# Mutational analysis of a minibinder against a thioredoxin-like protein

The target is a thioredoxin-like fold domain-containing protein from a Gammaproteobacteria bacterium. Its binding site combines a helix bearing a tryptophan and acidic residues, two loops with accessible backbone, and an adjacent hydrophobic patch.

Target sequence: MVKRRKWKTPMAAAGLALWLVLGRASALPQALDLAAEAAQARRDCVPLLLEFATTSCEWCQLLEREVLDPTRRNPDYRSRAHMRKLLLDGDRMLRDFDGSLTAPQHLAARYRVELTPTVLFLDTEGQELAERLVGVGLLDFYGAYLDRSLEQAAKALRETGRCAAAGPVSSGPAGADAPPAAGAD

Starting sequence of the 70-residue binder: DAREIIEEELKEYNSYLGKDATLESIEELSSSGDKTIYRLTLSDGSVQYALYVDDPDGPYAFFFKRITDQ

Folding the sequences together gives this model.
């Protein structure tokens, strides 16, 4: 009397569940409250990197996947900028730097952003600190353009003293040499 | 010359995006110095734009969309 029993390994259902968990990798966060983002960037004394995009923009998807998302996860870059995305085809209002509600399209008009992707480097009041990046190309070299703009923005922040590092920044005579910006408001 | 560079780079990036659209036509919109902006019409009917740079170290293109085309 011979009993044939074969142990069958359970199918790899656990592998599928693990794969789904890994597929939740973080994307670039949306900027829904610029006043709050600016307060955090001011505390850390770093520029705000803001990508203007749409959900249907293939070039935006390419830039985000290949450059911006990996850059945001890289420890060497986390202390250099707060990186956010602004969706122009979204139906969400957002809080502006001054705390008022605005549409994303009004921000695009303010900065004269007509093309996507466009990457701005802003101070905590929404002023441009560095040369913007428009479009996507030369993916192997895009990081160098990003580094150049981030270094320029960081230098501008240090020189203007508009950071509130660790406490209220002394606004003594150092801020007095800043030229008046007629369009800053 | 510019068409060949743009077509090659577009094909590479569309392949990376999982698209098989090909360049059907190109129209020069503006030119200044070593930079030229082109409107691209693709085989899927979409309109894209390229900034072509005739750099001495080798020409290249940057690709983008207009917000008003969304």
């Amino acid at each position: 009397m011979v009993k044939r029993r074969k142990w069958k390994t359970p199918m790899a259902a656990a592998g599928l569940a693990l794969w789904l968990v890994l597929g939740r990798a973080s994307a670039l966060p949306q900027a829904l409250d610029l006043a709050a983002e600016a307060a955090q960037a001011r505390r850390d004394c770093v520029p705000l990197l803001l990508e203007f995009a749409t959900t249907s923009c293939e070039w935006c998807q390419l830039l985000e996947r290949e450059v911006l998302d990996p850059t945001r996860r890289n420890p060497d870059y986390r202390s250099r900028a707060h990186m956010r995305k602004l969706l122009l085809d979204g139906d969400r209002m957002l809080r502006d730097f001054d705390g008022s509600l605005t549409a994303p399209q009004h921000l695009a008009a303010r900065y004269r952003v007509e093309l996507t992707p466009t990457v701005l480097f802003l101070d905590t009041e929404g002023q441009e600190l560095a040369e913007r990046l428009v479009g996507v190309g030369l993916l192997d070299f895009y990081g160098a353009y990003l580094d150049r703009s981030l270094e320029q923005a960081a230098k501008a922040l240090r020189e203007t003293g508009r950071c509130a590092a660790a406490g209220p920044v002394s606004s003594g005579p150092a801020g007095a040499d800043a030229p008046p910006a007629a369009g800053a408001d | 010359d510019a068409r060949e560079i743009i077509e090659e780079e577009l094909k590479e990036y569309n392949s990376y995006l999982g698209k098989d659209a090909t360049l059907e036509s190109i129209e020069e919109l503006s030119s200044s110095g070593d930079k030229t902006i082109y409107r691209l019409t693709l085989s899927d009917g979409s309109v894209q734009y390229a900034l072509y740079v005739d750099d001495p170290d080798g020409p290249y293109a940057f690709f983008f969309k207009r917000i008003t085309d969304q």

All structures and outcomes here come from computational prediction rather than measurement, and real binding may differ.

Initially, the binder's first helix lies against target Trp59 and Leu62. Its fourth strand and the following loop form backbone hydrogen bonds with target Val136, Thr116 and Glu114. Each trial mutates the best binder so far, called the incumbent, and is judged against it.

## 1. Tyr16 and Phe62

Tyrosine 16 is mutated to glutamate and phenylalanine 62 to tyrosine. On the helix, Tyr16 contacts target Leu62, Arg65 and Glu66. On the fourth strand, Phe62 covers target Gly135 through Leu138, Tyr142 and Tyr145.

The pair is expected to reduce affinity and is discarded. Glu16 sits near the like-charged target Glu66, while Tyr62 loses both target tyrosines. Charge repulsion and poorer packing may each contribute.

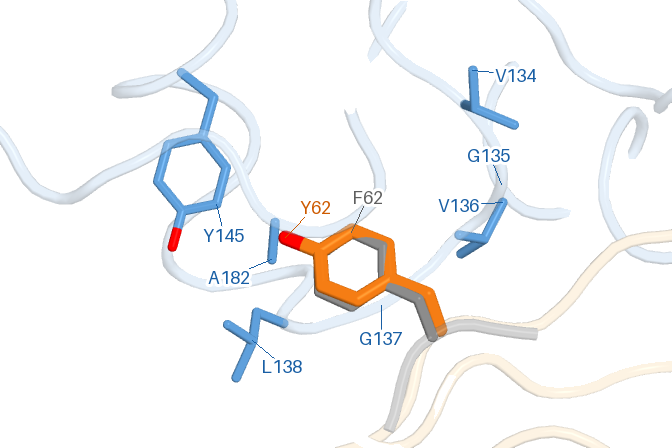
Phenylalanine 62 to tyrosine near target Val136, Leu138 and Tyr145, with the old side chain gray, the new one orange and target residues blue. These views use one predicted model apiece and draw its polar contacts as dashes; the discussion ignores those that don't recur across predictions.

## 2. Phe63

This trial changes phenylalanine 63 to leucine. Phe63, on the fourth strand, rests against target Trp59 and pairs its backbone with target Val136.

The mutation is expected to hurt severely and is dropped. The variant cannot be placed reliably on the target. Leucine is hydrophobic but lacks a flat ring, which may be needed against the tryptophan to seat the strand.

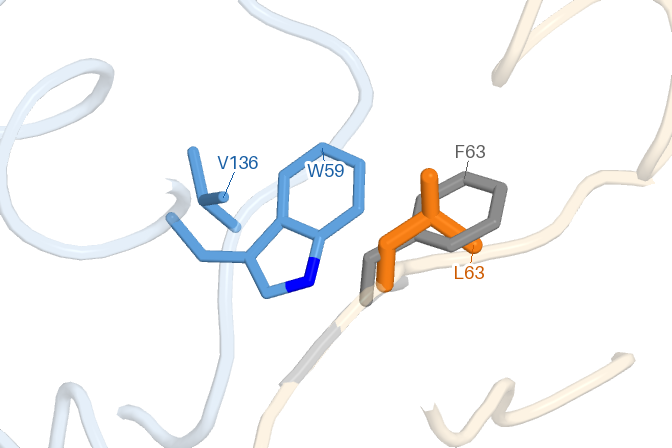
Phenylalanine 63 to leucine, superimposed on the earlier design's pose, with target Trp59 and Val136.

## 3. Lys65

The mutation is lysine 65 to glutamate, just beyond the fourth strand. Lys65 touches target Cys57 and Trp59, forms a salt bridge with Glu58 and bonds to the backbone of Thr116.

A large reduction in affinity is expected, so lysine stays. Glu65 keeps the packing and backbone pairing but trades the salt bridge for a hydrogen bond to the Glu58 backbone. Elsewhere, binder Tyr60 and Phe62 lose target Leu138. A shorter, acidic side chain probably fits this spot poorly.

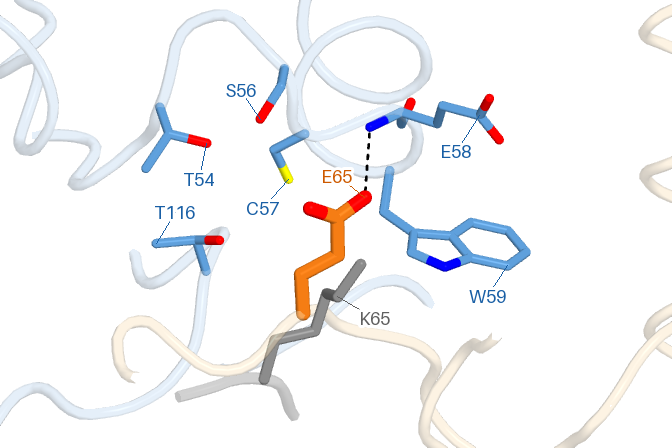
Lysine 65 to glutamate beside target Cys57, Glu58, Trp59 and Thr116.

## 4. Ile67 and Gln70

Two mutations alter the terminal loop: isoleucine 67 to phenylalanine and glutamine 70 to methionine. Ile67 nestles among target Leu88, Val113, Glu114 and Thr116, and Gln70 hydrogen-bonds to target Thr54.

Together they are expected to hurt greatly, and neither is retained. No dependable bound arrangement emerges. The ring may be too bulky, and methionine lacks glutamine's hydrogen-bonding amide, but the effects cannot be separated.

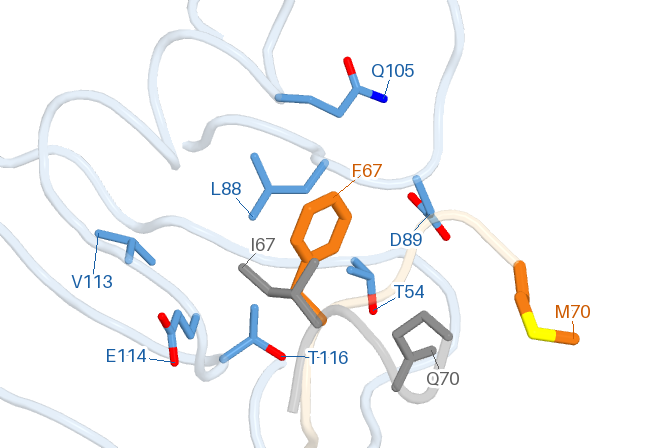
Isoleucine 67 to phenylalanine and glutamine 70 to methionine, with target Thr54, Leu88, Glu114 and Thr116.

## 5. Tyr60 and Ile67

This trial combines tyrosine 60 to arginine with isoleucine 67 to leucine. Tyr60, on the fourth strand, touches target Leu138, while Ile67 lies between target Leu88 and the Glu114 loop.

The combination is expected to enhance affinity and becomes the incumbent. Arg60 lies against target Phe141 and Tyr145, and binder Glu9 and Glu12 now reach Leu138. Leu67 loses target Val113 but keeps its other contacts, including the backbone bond to Glu114. Some helix contacts lapse, such as binder Leu10 with target Trp59. Arginine's attraction to aromatic rings may explain the gain, although neither mutation is tested alone.

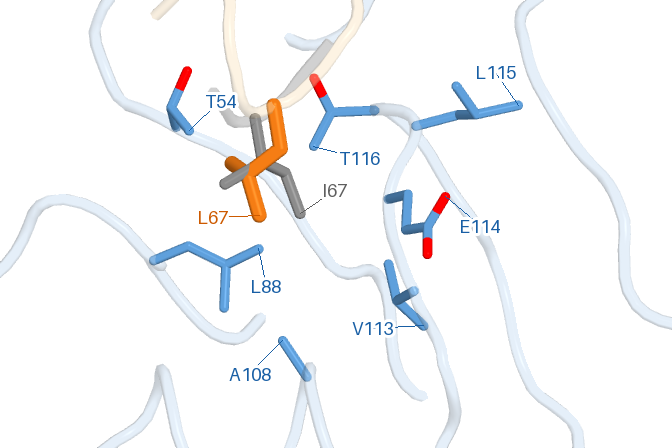
Isoleucine 67 to leucine among target Leu88, Val113, Glu114 and Thr116.

## 6. Arg60 and Phe62

The mutations are arginine 60 to glutamine and phenylalanine 62 to valine. Between them, the existing residues cover target Phe141, Tyr142, Tyr145 and the Gly135 to Gly137 loop.

The changes are expected to reduce affinity sharply, and the incumbent stands. Gln60 still touches Phe141 and hydrogen-bonds to Tyr145, but Val62 reaches only the loop. Salt bridges from binder Lys35 to target Glu131 and binder Asp55 to target Arg148 disappear. Thinner coverage of the aromatic patch and these lost charge pairs are plausible causes.

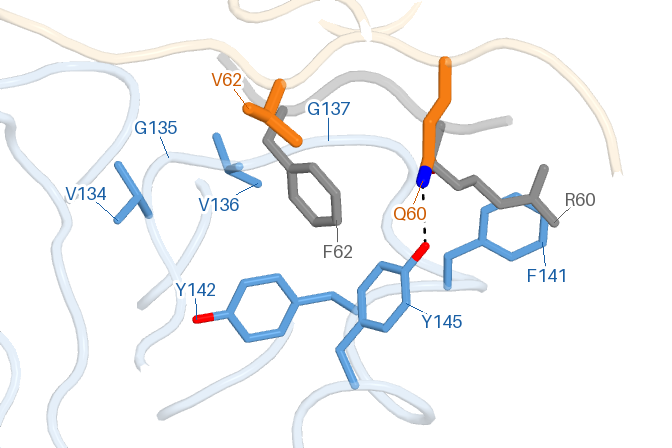
Arginine 60 to glutamine and phenylalanine 62 to valine near target Val136, Phe141, Tyr142 and Tyr145.

## 7. Lys19

In the loop after the helix, the mutation is lysine 19 to glutamate. Lys19 forms a salt bridge with target Glu58.

Predicted affinity is essentially unchanged, and lysine is kept. Glu19 makes no persistent target contact, while binder Gln48 gains a hydrogen bond to Glu58. The salt bridge probably contributes little, as is common where water competes for charged groups.

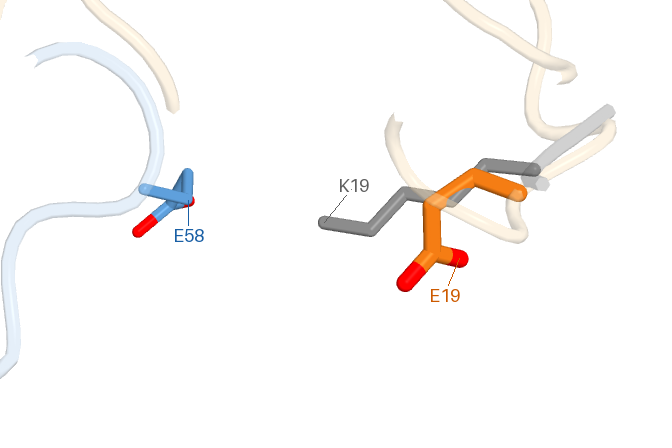
Lysine 19 to glutamate, with target Glu58.

## 8. Lys65

Here the mutation is lysine 65 to asparagine. In this incumbent, Lys65 contacts target Cys57 and Trp59 and pairs with the Thr116 backbone.

The substitution is expected to hurt substantially and is rejected. Asn65 keeps Cys57 and the backbone bond but loses Trp59, and binder Asp55 and Phe62 lose contacts around target Tyr142, Tyr145 and Arg148. Since Lys65 has no salt bridge here, the glutamate and asparagine results suggest that its long aliphatic stem matters.

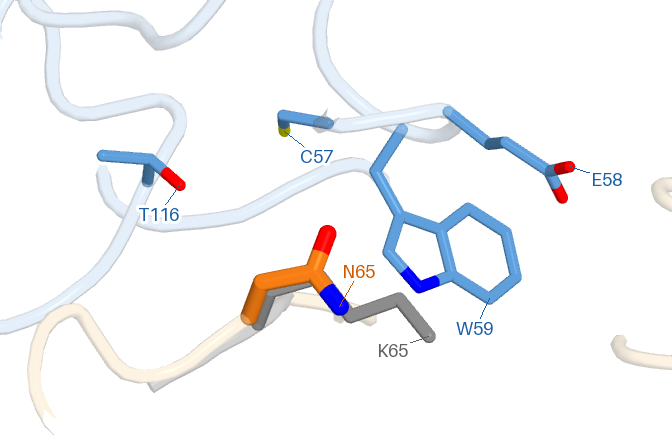
Lysine 65 to asparagine beside target Cys57, Glu58, Trp59 and Thr116.

## 9. Tyr13

On the helix, tyrosine 13 is changed to leucine. Tyr13 contacts target Trp59, Leu62, Gly137 and Leu138, and hydrogen-bonds to the backbone of the last two.

This mutation is expected to help and is carried forward. Leu13 keeps the same packing partners without the hydrogen bonds. Nearby, binder Leu10, Tyr16 and Leu17 gain contacts with target Trp59, Arg65 and Leu62, respectively. The smaller side chain may let the whole helix settle more snugly, outweighing the lost bonds.

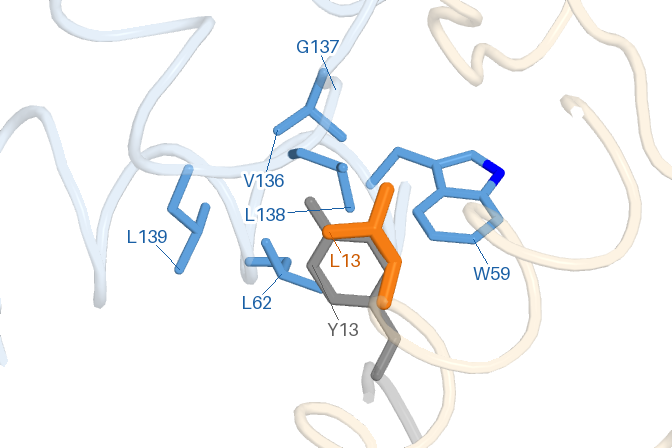
Tyrosine 13 to leucine among target Trp59, Leu62, Gly137 and Leu138.

## 10. Lys19

This trial mutates lysine 19 to tyrosine. The loop lysine still pairs with target Glu58.

The change is expected neither to help nor to hurt, and it is not adopted. Tyr19 finds no lasting partner on the target, which again suggests a dispensable salt bridge.

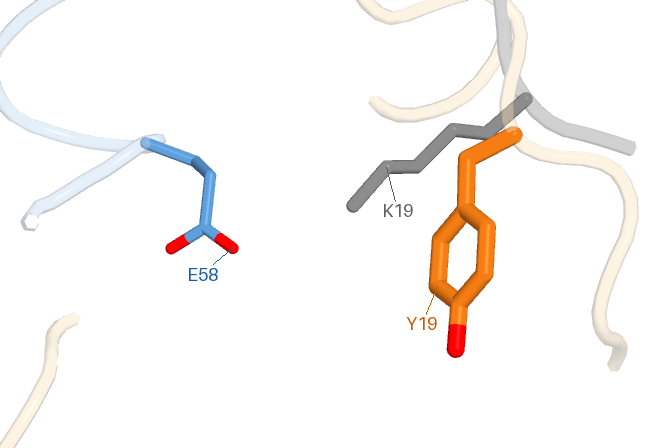
Lysine 19 to tyrosine, with target Glu58.

## 11. Glu9 and Gln48

Glutamate 9 to isoleucine is paired with glutamine 48 to arginine. Glu9, on the helix, touches target Leu138. Gln48, on the third strand, lies against target Trp59 and hydrogen-bonds to it.

The pair is expected to reduce affinity markedly and is set aside. Ile9 adds target Gly137, and Arg48 gains a salt bridge with target Glu58 but loses the hydrogen bond to Trp59. Binder Leu17, Asp55 and Arg60 lose contacts with target Trp59, Tyr145 and Phe141, respectively. These losses may outweigh the additions, though either mutation could be responsible.

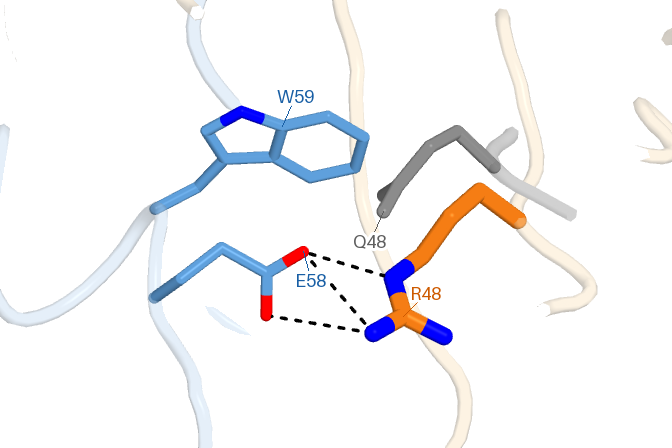
Glutamine 48 to arginine beside target Glu58 and Trp59.

## 12. Lys19 and Phe64

The mutations are lysine 19 to glutamate and phenylalanine 64 to lysine. Lys19 pairs with target Glu58, and Phe64, on the fourth strand, rests on target Leu115.

This variant is expected to hurt binding badly, so the incumbent remains. Its position on the target is too uncertain to assign contacts. Because Glu19 alone is neutral in trial 7, Lys64 is the likelier cause, perhaps by putting a charge against a hydrophobic surface.

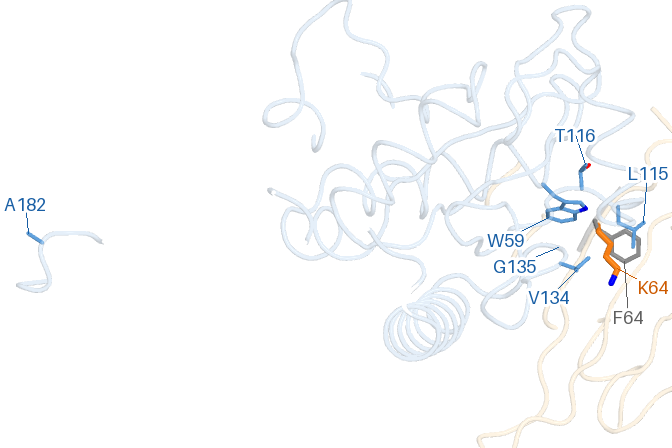
Phenylalanine 64 to lysine near target Leu115, Thr116 and Val134.

## 13. Lys19 and Phe62

Lysine 19 to valine accompanies phenylalanine 62 to isoleucine. Lys19 engages target Glu58, while Phe62 spans target Gly135 to Gly137, Tyr142 and Tyr145.

Little change in affinity is expected, and neither mutation is kept. Val19 has no stable target contact, and Ile62 touches only Gly135 and Val136. Binder Arg60 gains a hydrogen bond to Tyr145 as binder Asp55 loses one. A ring at position 62 thus appears nonessential, at least with Arg60 present, so its removal alone may not explain trial 6.

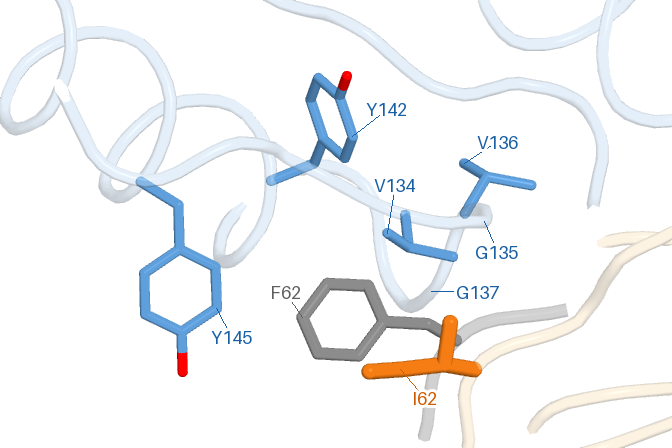
Phenylalanine 62 to isoleucine near target Gly135, Val136, Tyr142 and Tyr145.

## 14. Thr36 and Phe63

This trial changes threonine 36 to tryptophan and phenylalanine 63 to tyrosine. Thr36, on the second strand, has no regular target partner, whereas Phe63 engages target Trp59 and Val136.

Affinity is expected to stay about level, leaving the incumbent in place. Trp36 remains outside the interface, and Tyr63 preserves both the packing and the backbone bond. Set beside trial 2, this supports a need for an aromatic ring at position 63.

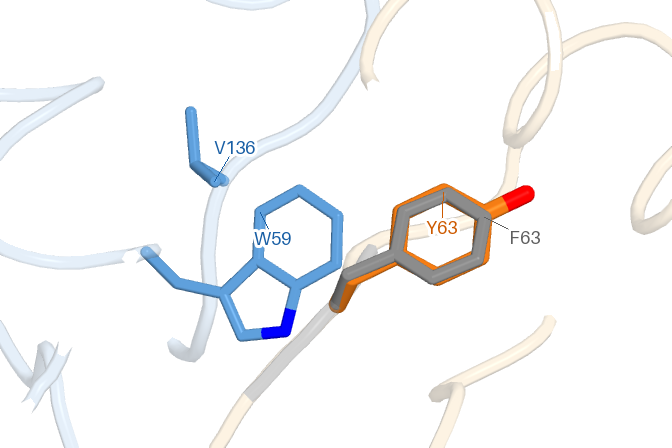
Phenylalanine 63 to tyrosine beside target Trp59 and Val136.

## 15. Lys19

The mutation lysine 19 to isoleucine replaces the loop residue that pairs with target Glu58.

No appreciable effect is expected, and lysine stays. Ile19 does not engage the target consistently. As with the other replacements here, side-chain chemistry seems to matter little.

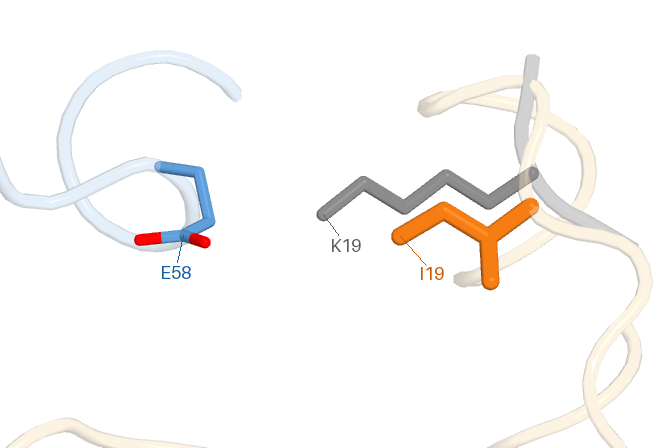
Lysine 19 to isoleucine, with target Glu58.

## 16. Ser31 and Arg39

The mutations are serine 31 to arginine on the first strand and arginine 39 to glycine on the second. Neither existing residue maintains contact with the target.

The pair is expected to be neutral and is not carried forward. The new residues also lack sustained contacts, which probably explains the result.

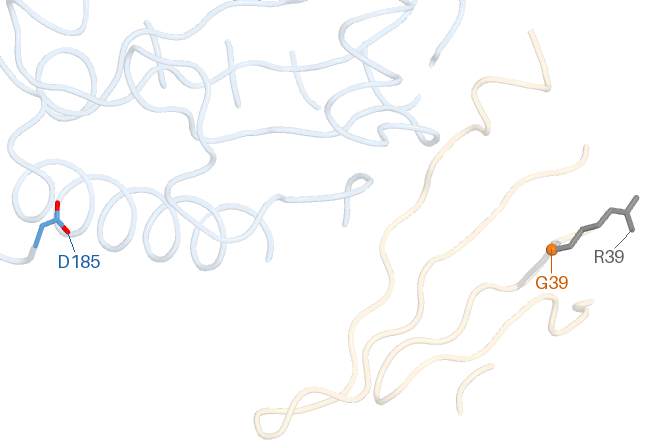
Arginine 39 to glycine, with target Asp185.

## Final design and target preferences

The best design is the incumbent from trial 9, carrying tyrosine 13 to leucine, tyrosine 60 to arginine and isoleucine 67 to leucine. Together these mutations are expected to enhance affinity greatly over the start, and the interface is predicted with confidence.

Final sequence: DAREIIEEELKELNSYLGKDATLESIEELSSSGDKTIYRLTLSDGSVQYALYVDDPDGPRAFFFKRLTDQ

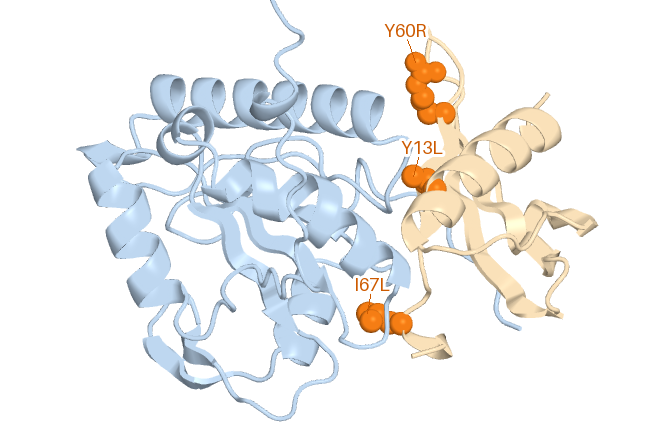
The final complex, with the target pale blue, the binder pale orange and side chains that differ from the start as orange spheres.

The predictions favor a binder whose positions 63, 65 and 67 pair with the backbone of target Val136, Thr116 and Glu114. Along this segment, they prefer an aromatic ring at 63 against target Trp59, a hydrophobic residue at 64 against target Leu115, and lysine's long chain at 65. Arginine at 60, beside target Phe141, and leucine at 67, beside target Leu88, are favored as a pair. Position 62 accepts phenylalanine or isoleucine. On the helix, leucine suits position 13 better than tyrosine, with binder Leu10, Tyr16 and Leu17 completing the cover over target Trp59 and Leu62.

Binder positions 19, 31, 36 and 39 tolerate the mutations tried without predicted benefit. The predictions argue against leucine at 63, shorter polar residues at 65 and, probably, a charge at 64. With less certainty, because the evidence comes from paired mutations, they also disfavor an acid at 16 near target Glu66, a bulky ring at 67, shortening 60 and 62 together, and giving up the hydrogen bond between binder Gln48 and target Trp59.